Side-chain replacements in a nanobody against a DUF669 domain protein

The site on the DUF669 domain-containing protein from Parcubacteria group bacterium ADurb.Bin216 poses a problem of mixed chemistry. Acidic and basic side chains lie among nonpolar ones on its strands and loops, so a binder must cover the greasy parts without leaving buried charges unpaired. All structures and outcomes here are computed predictions of interface quality, untested by experiment.

Target sequence: MSFLNQNFDDVFEPKSVKEGEYQLRVLDAQTKTSAKTGGEYISAKLEIIGEPEAKDINHVMMLPTQNDDLKKKNSRLSAIANFLKACGLDPASTGNIQELIGCTCWAILIEETDPEYGMQNRIRKFVVGR

Starting binder, a 119-residue nanobody: QVQLAETGGGLVQPGGARTLSCAASESLFNFNTMGWYRQAPGKPRELVAEIASTGQKVYGDSLKGRFTISRDNAANTVNLQMNNLAPEDTALYYCNAQSRKDNVKKVYWGQGTQVTVSS

Predicted starting complex, target first:
Amino acid sequence: MSFLNQNFDDVFEPKSVKEGEYQLRVLDAQTKTSAKTGGEYISAKLEIIGEPEAKDINHVMMLPTQNDDLKKKNSRLSAIANFLKACGLDPASTGNIQELIGCTCWAILIEETDPEYGMQNRIRKFVVGR
Amino acid sequence: QVQLAETGGGLVQPGGARTLSCAASESLFNFNTMGWYRQAPGKPRELVAEIASTGQKVYGDSLKGRFTISRDNAANTVNLQMNNLAPEDTALYYCNAQSRKDNVKKVYWGQGTQVTVSS
Repeated sequence: MSFLNQNFDDVFEPKSVKEGEYQLRVLDAQTKTSAKTGGEYISAKLEIIGEPEAKDINHVMMLPTQNDDLKKKNSRLSAIANFLKACGLDPASTGNIQELIGCTCWAILIEETDPEYGMQNRIRKFVVGR
Repeated sequence: QVQLAETGGGLVQPGGARTLSCAASESLFNFNTMGWYRQAPGKPRELVAEIASTGQKVYGDSLKGRFTISRDNAANTVNLQMNNLAPEDTALYYCNAQSRKDNVKKVYWGQGTQVTVSS
């Protein structure tokens, strides 16, 4: 204990949920620029409704770049469009990313181990048309 | 130190109504999602209703139309109006608050208040 000199009474165990379908709420959504690549991406923070002990989900979607071929551009736009549609928004008429804040959606979640943050949930797909 | 206190539980007859109330400290009440969960014996705890600081509400799937959650900002309370109660609503009802101060999620639970629906 002397070399650690720490109080273990306050240690908490972060929680994830089992794979399945969950309702989510968007807590925050921003467009950011990657320091690593210079590319733009959408960063969204979501809570899992009904699972208050679970970690929030950080969901990242890349925006197309000038170097993307048509297939990659379409894949990236489709992922964003699916998120918007799952939240009840029309991609063609959405004015800014902050319109997502407060929306609810349904999604399939999986568990995934992050090297830095440990076990967490990731969105495998959004459920559109639910 | 108790930060959430539930009141309003008790015995009620089928078809009856009851209002649960959760008093929170001002610091816990403001800017946080508040909610009600319930746990019947032998069953997992389940969402009854939650209400965001913006007033947005979500209800558990099995409770549509019978329960209403509301916030009273003057009293720092979150209330659950339960109507047309049935024996399957018998459970221990918990108040919940979710804080995200400093990008750290913390969860607070009340001690629970028992609602028992029987003839």

Numbering runs sequentially along each chain and follows no antibody scheme. Every replacement is in the binder, and each mutant is built from the best design so far, initially the starting sequence.

With tyrosine in place of Arg100 and leucine in place of Val107, both in CDR3, the target is predicted to be engaged far less well than by the starting design. The arginine forms salt bridges with target Glu47 and Asp56, whereas tyrosine offers them only neutral hydrogen bonds. Leucine adds contact with target Phe12, which apparently cannot compensate.

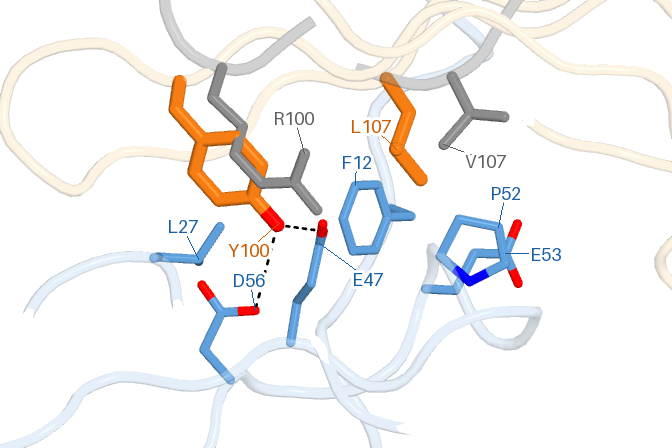
Tyrosine in place of Arg100 and leucine in place of Val107 near target Phe12, Glu47, Pro52 and Asp56, with old side chains gray, new ones orange and target residues blue. In every panel, a dashed line is a polar contact in that particular model; a bond that most other predictions lack is treated as absent in the text.

Putting alanine in place of Arg100, alanine in place of Asn103 and tyrosine in place of Lys105 is predicted to impair binding severely. No reliable pose emerges. These CDR3 replacements remove the positive charges that pair with target Glu47 and Asp56, a plausible cause.

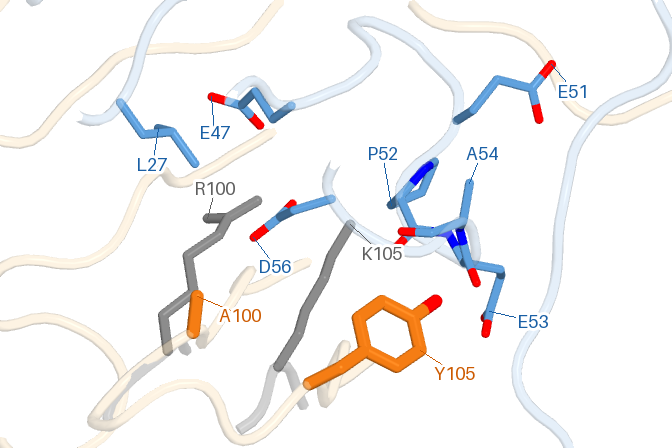
Tyrosine in place of Lys105 and alanine in place of Arg100, overlaid on the earlier pose near target Glu47, Pro52 and Asp56.

For the mutant with aspartate in place of Gln56, arginine in place of Asn96 and glycine in place of Val107, predicted binding deteriorates sharply. The model cannot place it confidently. Gln56, in CDR2, had hydrogen-bonded to target Arg25 and the Gly102 backbone, while the other two had rested on target Pro52, so either region could be responsible.

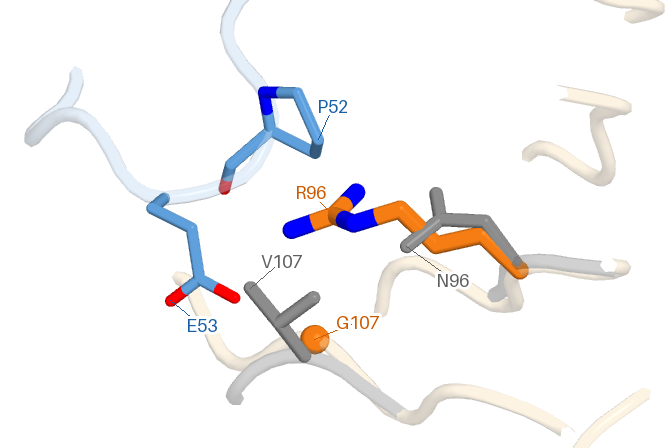
Glycine in place of Val107 and arginine in place of Asn96, overlaid on the earlier pose near target Pro52 and Glu53.

With tryptophan in place of Glu50, lysine in place of Arg100 and leucine in place of Val107, modelled engagement is far poorer. The pose is uncertain, but a bulky, neutral indole cannot reproduce the salt bridge from CDR2's Glu50 to target Arg25.

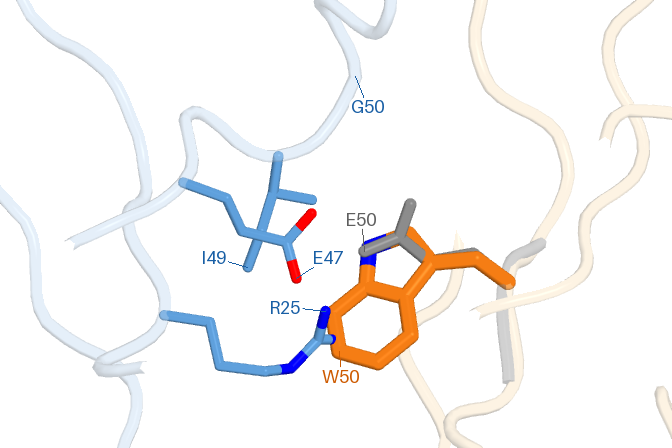
Tryptophan in place of Glu50, overlaid on the earlier pose near target Arg25, Glu47, Ile49 and Gly50.

Aspartate in place of Asn32, together with isoleucine in place of Val58, is predicted to improve binding. Position 32, in CDR1, makes no stable contact in either form. In CDR2, isoleucine lies against target Ile49 as valine did, and its extra carbon may fit that nonpolar surface better, though its effect is not isolated. Binder Val107 also shifts from target Glu53 to Phe12. Both replacements carry forward.

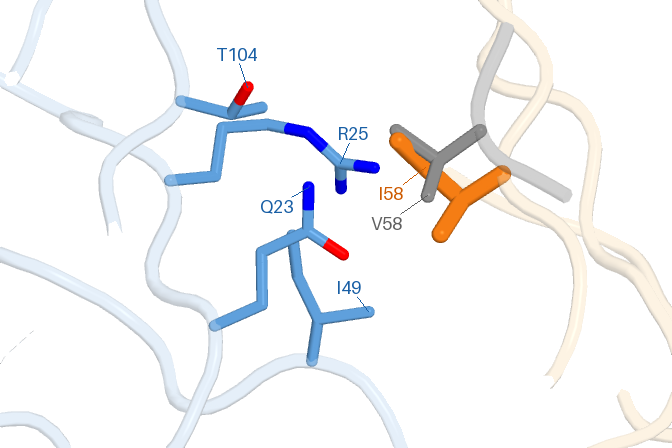
Isoleucine in place of Val58 near target Gln23, Arg25, Ile49 and Thr104.

For the mutant with aspartate in place of Gln56, histidine in place of Ile58 and tryptophan in place of Gln98, expected binding falls steeply. Aspartate, shorter and unable to donate a hydrogen bond, loses the links to target Arg25 and Gly102. Histidine sets a polar ring against target Ile49, and the CDR3 tryptophan contacts target Glu47 instead of Pro52.

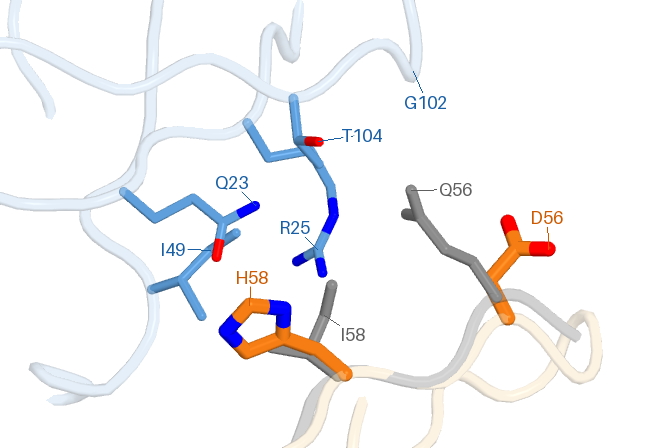
Histidine in place of Ile58 and aspartate in place of Gln56 near target Arg25, Ile49 and Gly102.

With leucine in place of Glu50, glutamine in place of Asn96 and tyrosine in place of Val107, the target is predicted to be held much more weakly. No dependable pose results. Leucine cannot pair with target Arg25, and tyrosine may crowd the space that valine fills by target Phe12 and Pro52.

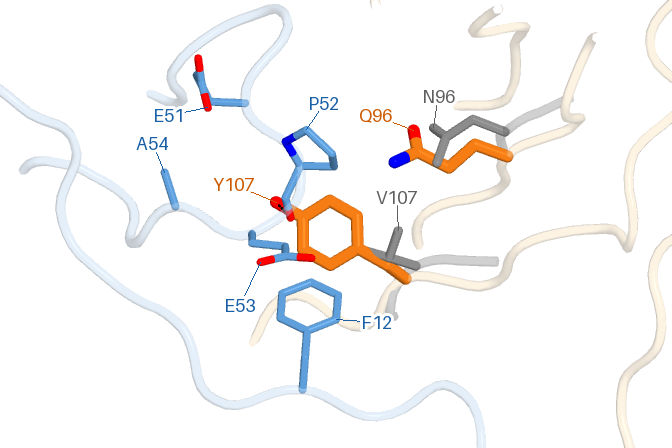
Tyrosine in place of Val107 and glutamine in place of Asn96 near target Phe12, Pro52 and Glu53.

Proline in place of Gln56, combined with lysine in place of Arg100, greatly impairs predicted binding. Proline forfeits the hydrogen bonds to target Arg25 and Gly102. Lysine keeps the salt bridge to target Glu47 but loses Asp56 and Leu27, suggesting that arginine's broad guanidinium group spans the acids better.

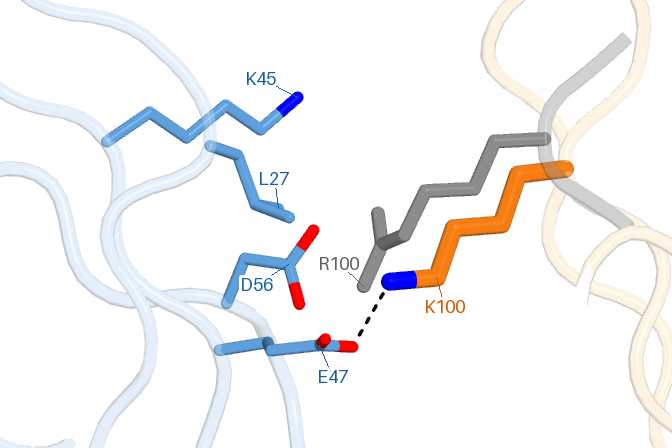
Lysine in place of Arg100 near target Leu27, Lys45, Glu47 and Asp56.

For the mutant with glycine in place of Arg100 and histidine in place of Tyr108, binding is predicted to deteriorate. Glycine gives up the salt bridges, and histidine leaves target Asp10, against which this CDR3 tyrosine had rested. Binder Lys105 now pairs with target Glu47, perhaps cushioning the loss.

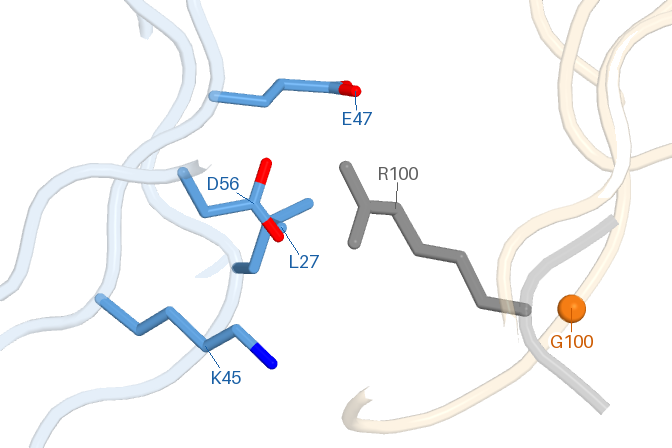
Glycine in place of Arg100 near target Leu27, Lys45, Glu47 and Asp56.

With tyrosine in place of Arg100 and leucine in place of Tyr108, computed engagement is poorer than for the best design so far. Leucine preserves the contact with target Asp10, and the new tyrosine touches target Leu27 and hydrogen-bonds to Asp56. The missing charge is thus the likelier cause, although binder Lys105 again takes up target Glu47.

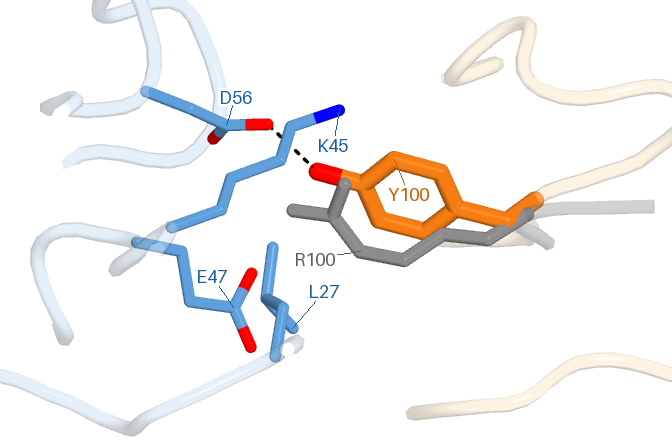
Tyrosine in place of Arg100 near target Leu27, Lys45, Glu47 and Asp56.

Putting leucine in place of Met34, threonine in place of Ala52 and arginine in place of Lys106 is predicted to improve binding. Leu34, in CDR1, stays off the interface, and Thr52, in CDR2, only grazes target Arg25. The CDR3 arginine hydrogen-bonds to the backbone of target Asn7, where lysine had no lasting contact, and the binder's framework Asp61 comes to rest on target Trp106. The gain cannot be assigned to any one replacement, and all three carry forward.

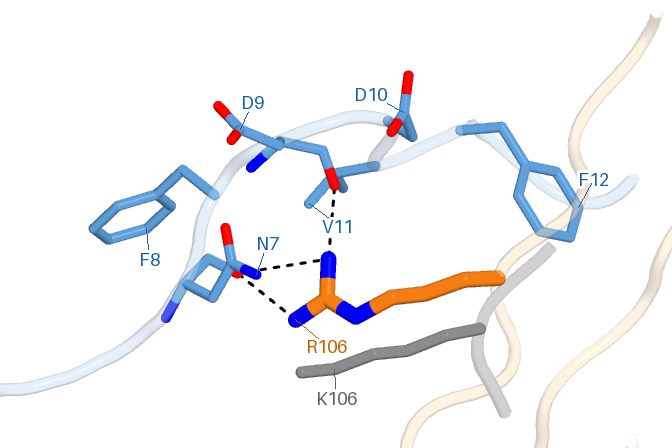
Arginine in place of Lys106 beside the target stretch from Asn7 to Phe12.

For the mutant with leucine in place of Glu50, glutamate in place of Lys105 and tryptophan in place of Tyr108, predicted binding drops sharply. Its placement is uncertain. Target Arg25 loses its acidic partner, and the new glutamate may be repelled by target Glu47 and Asp56. The lysine it replaces had touched target Phe12 and hydrogen-bonded to the Pro52 backbone.

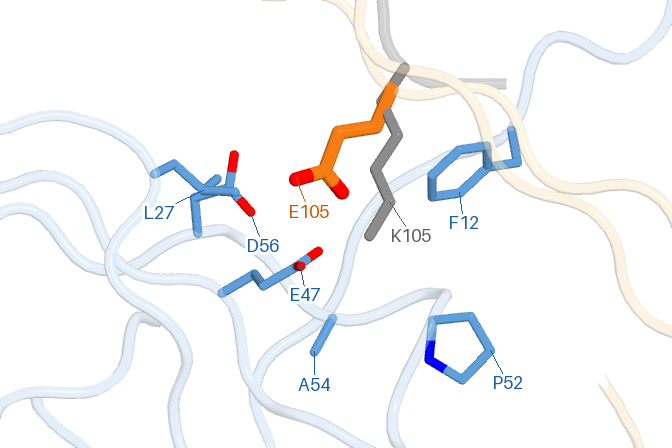
Glutamate in place of Lys105, overlaid on the earlier pose near target Phe12, Glu47, Pro52 and Asp56.

With asparagine in place of Asp102 and lysine in place of Arg106, the target is predicted to be engaged about as well as by the best design so far. Position 102, in CDR3, makes no stable contact either way. Lysine merely brushes target Asn7, Asp10 and Phe12, so the arginine's hydrogen bond appears dispensable. Neither replacement is retained.

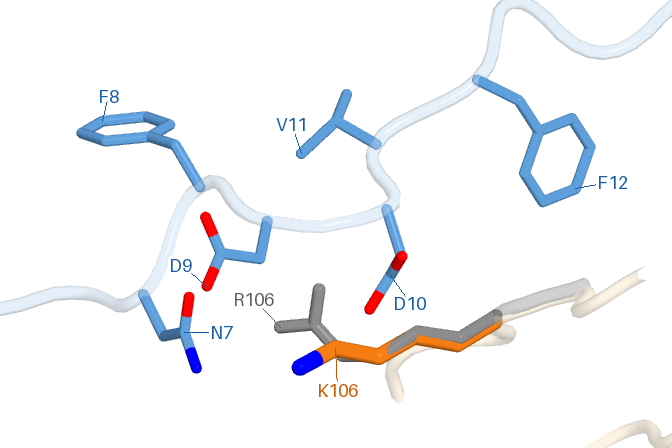
Lysine in place of Arg106 beside the target stretch from Asn7 to Phe12.

Serine in place of Glu50, aspartate in place of Gln56 and serine in place of Tyr108 together impair modelled binding severely. Target Arg25 loses its salt bridge and its hydrogen bond from CDR2, and binder Asp61 separates from target Trp106 and Arg130. A new hydrogen bond from Ser108 to target Asp10 seems a poor exchange.

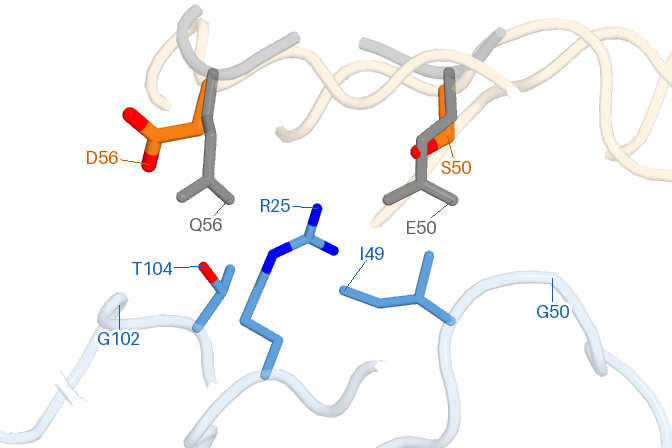
Aspartate in place of Gln56 and serine in place of Glu50 near target Arg25, Ile49 and Gly102.

For the mutant with leucine in place of Gln56, tyrosine in place of Ile58 and leucine in place of Val107, binding is expected to deteriorate greatly. Tyr58 gains target Gln23 and Leu107 gains target Glu53, but Leu56 cannot hydrogen-bond to target Arg25 or Gly102. The binder's framework also loses its links from Asp61 to target Trp106 and Arg130, and its hydrogen bond from Trp109 to target Glu53. Added bulk seemingly does not make up for these interactions.

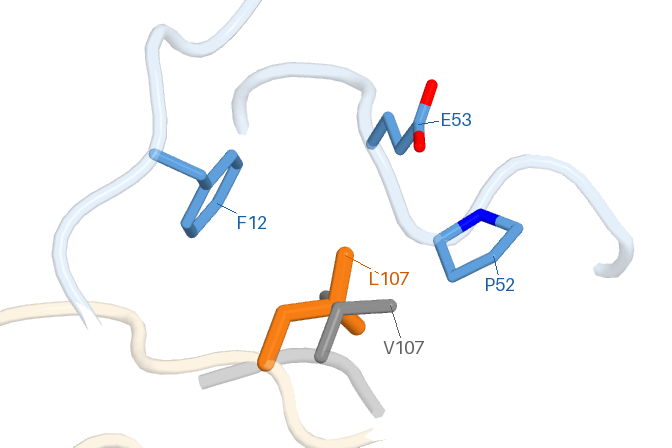
Leucine in place of Val107 near target Phe12, Pro52 and Glu53.

With glycine in place of Asn96, lysine in place of Arg106 and leucine in place of Tyr108, predicted engagement is weaker. These CDR3 positions let go of target Pro52, Asn7 and Asp10, respectively. The salt bridge from binder Glu50 to target Arg25 also disappears although Glu50 is unchanged, which suggests a shift in the pose.

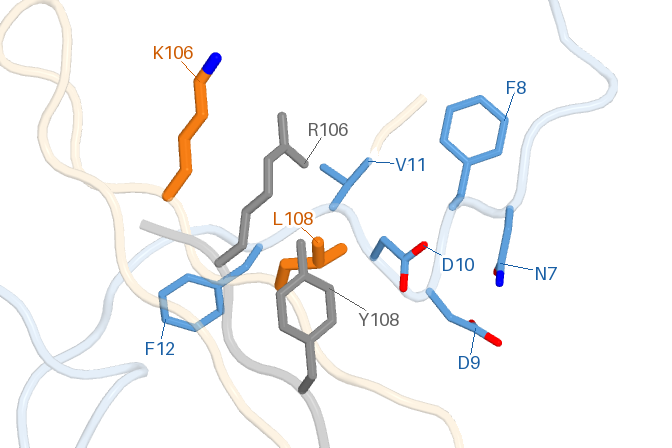
Lysine in place of Arg106 and leucine in place of Tyr108 beside the target stretch from Asn7 to Phe12.

Proline in place of Arg100, along with glycine in place of Tyr108, is predicted to impair binding severely. The salt bridges to target Glu47 and Asp56 vanish, as does the contact with target Asp10. A rigid proline and a flexible glycine may also reshape CDR3.

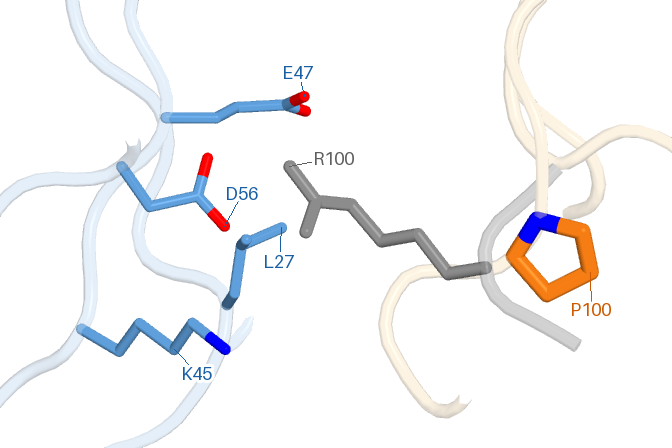
Proline in place of Arg100 near target Leu27, Lys45, Glu47 and Asp56.

For the mutant with glutamine in place of Asn96, methionine in place of Gln98 and aspartate in place of Arg100, computed binding deteriorates sharply. Gln96 settles on target Pro52 as Met98 leaves it. Asp100 puts a negative charge beside target Asp56, probably turning attraction into repulsion, and binder Lys105 loses its hydrogen bond to the target's Pro52 backbone.

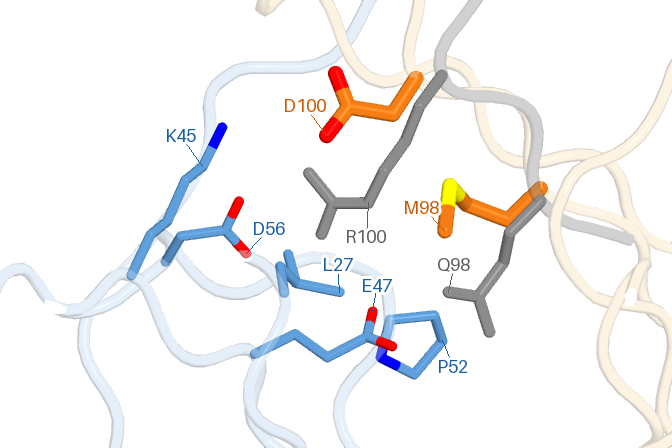
Aspartate in place of Arg100 and methionine in place of Gln98 near target Glu47, Pro52 and Asp56.

The best design overall carries aspartate in place of Asn32, leucine in place of Met34, threonine in place of Ala52, isoleucine in place of Val58 and arginine in place of Lys106. It is predicted to bind far better than the starting design, with a confidently modelled interface.

Final sequence: QVQLAETGGGLVQPGGARTLSCAASESLFNFDTLGWYRQAPGKPRELVAEITSTGQKIYGDSLKGRFTISRDNAANTVNLQMNNLAPEDTALYYCNAQSRKDNVKRVYWGQGTQVTVSS

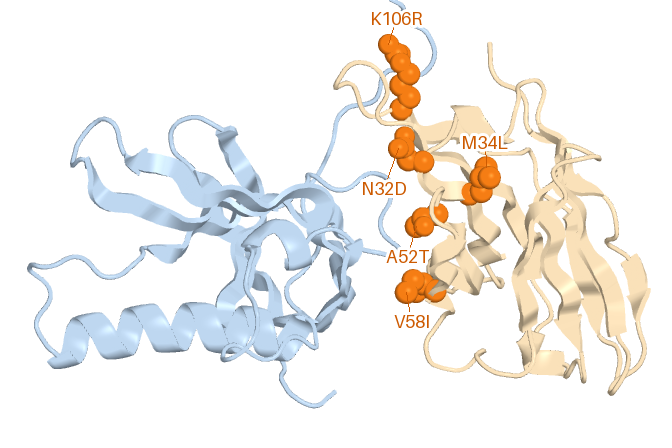
The final complex, with the target pale blue, the binder pale orange and side chains that differ from the start as orange spheres.

The predictions favor a binder that matches the target's charges closely, although replacements always came in groups and individual roles remain inferences. Target Arg25 is best served by the binder's Glu50 and Gln56, whose amide also reaches the target's Gly102 backbone. Target Glu47 and Asp56 call for arginine at binder position 100, with lysine retained at 105. Nonpolar contact is favored from isoleucine at 58 onto target Ile49 and from compact valine at 107 onto target Phe12 and Pro52, while the binder's framework Tyr37, Leu47 and Trp109 cover the target loop at Gly50 and Pro52. At the edges, binder Asp61 meets target Trp106 and Arg130, Tyr108 rests on target Asp10, and binder position 106 appears to accept arginine or lysine. The predictions argue against removing or reversing the paired charges, giving up the amide at binder position 56, or trading these polar interactions for bulk.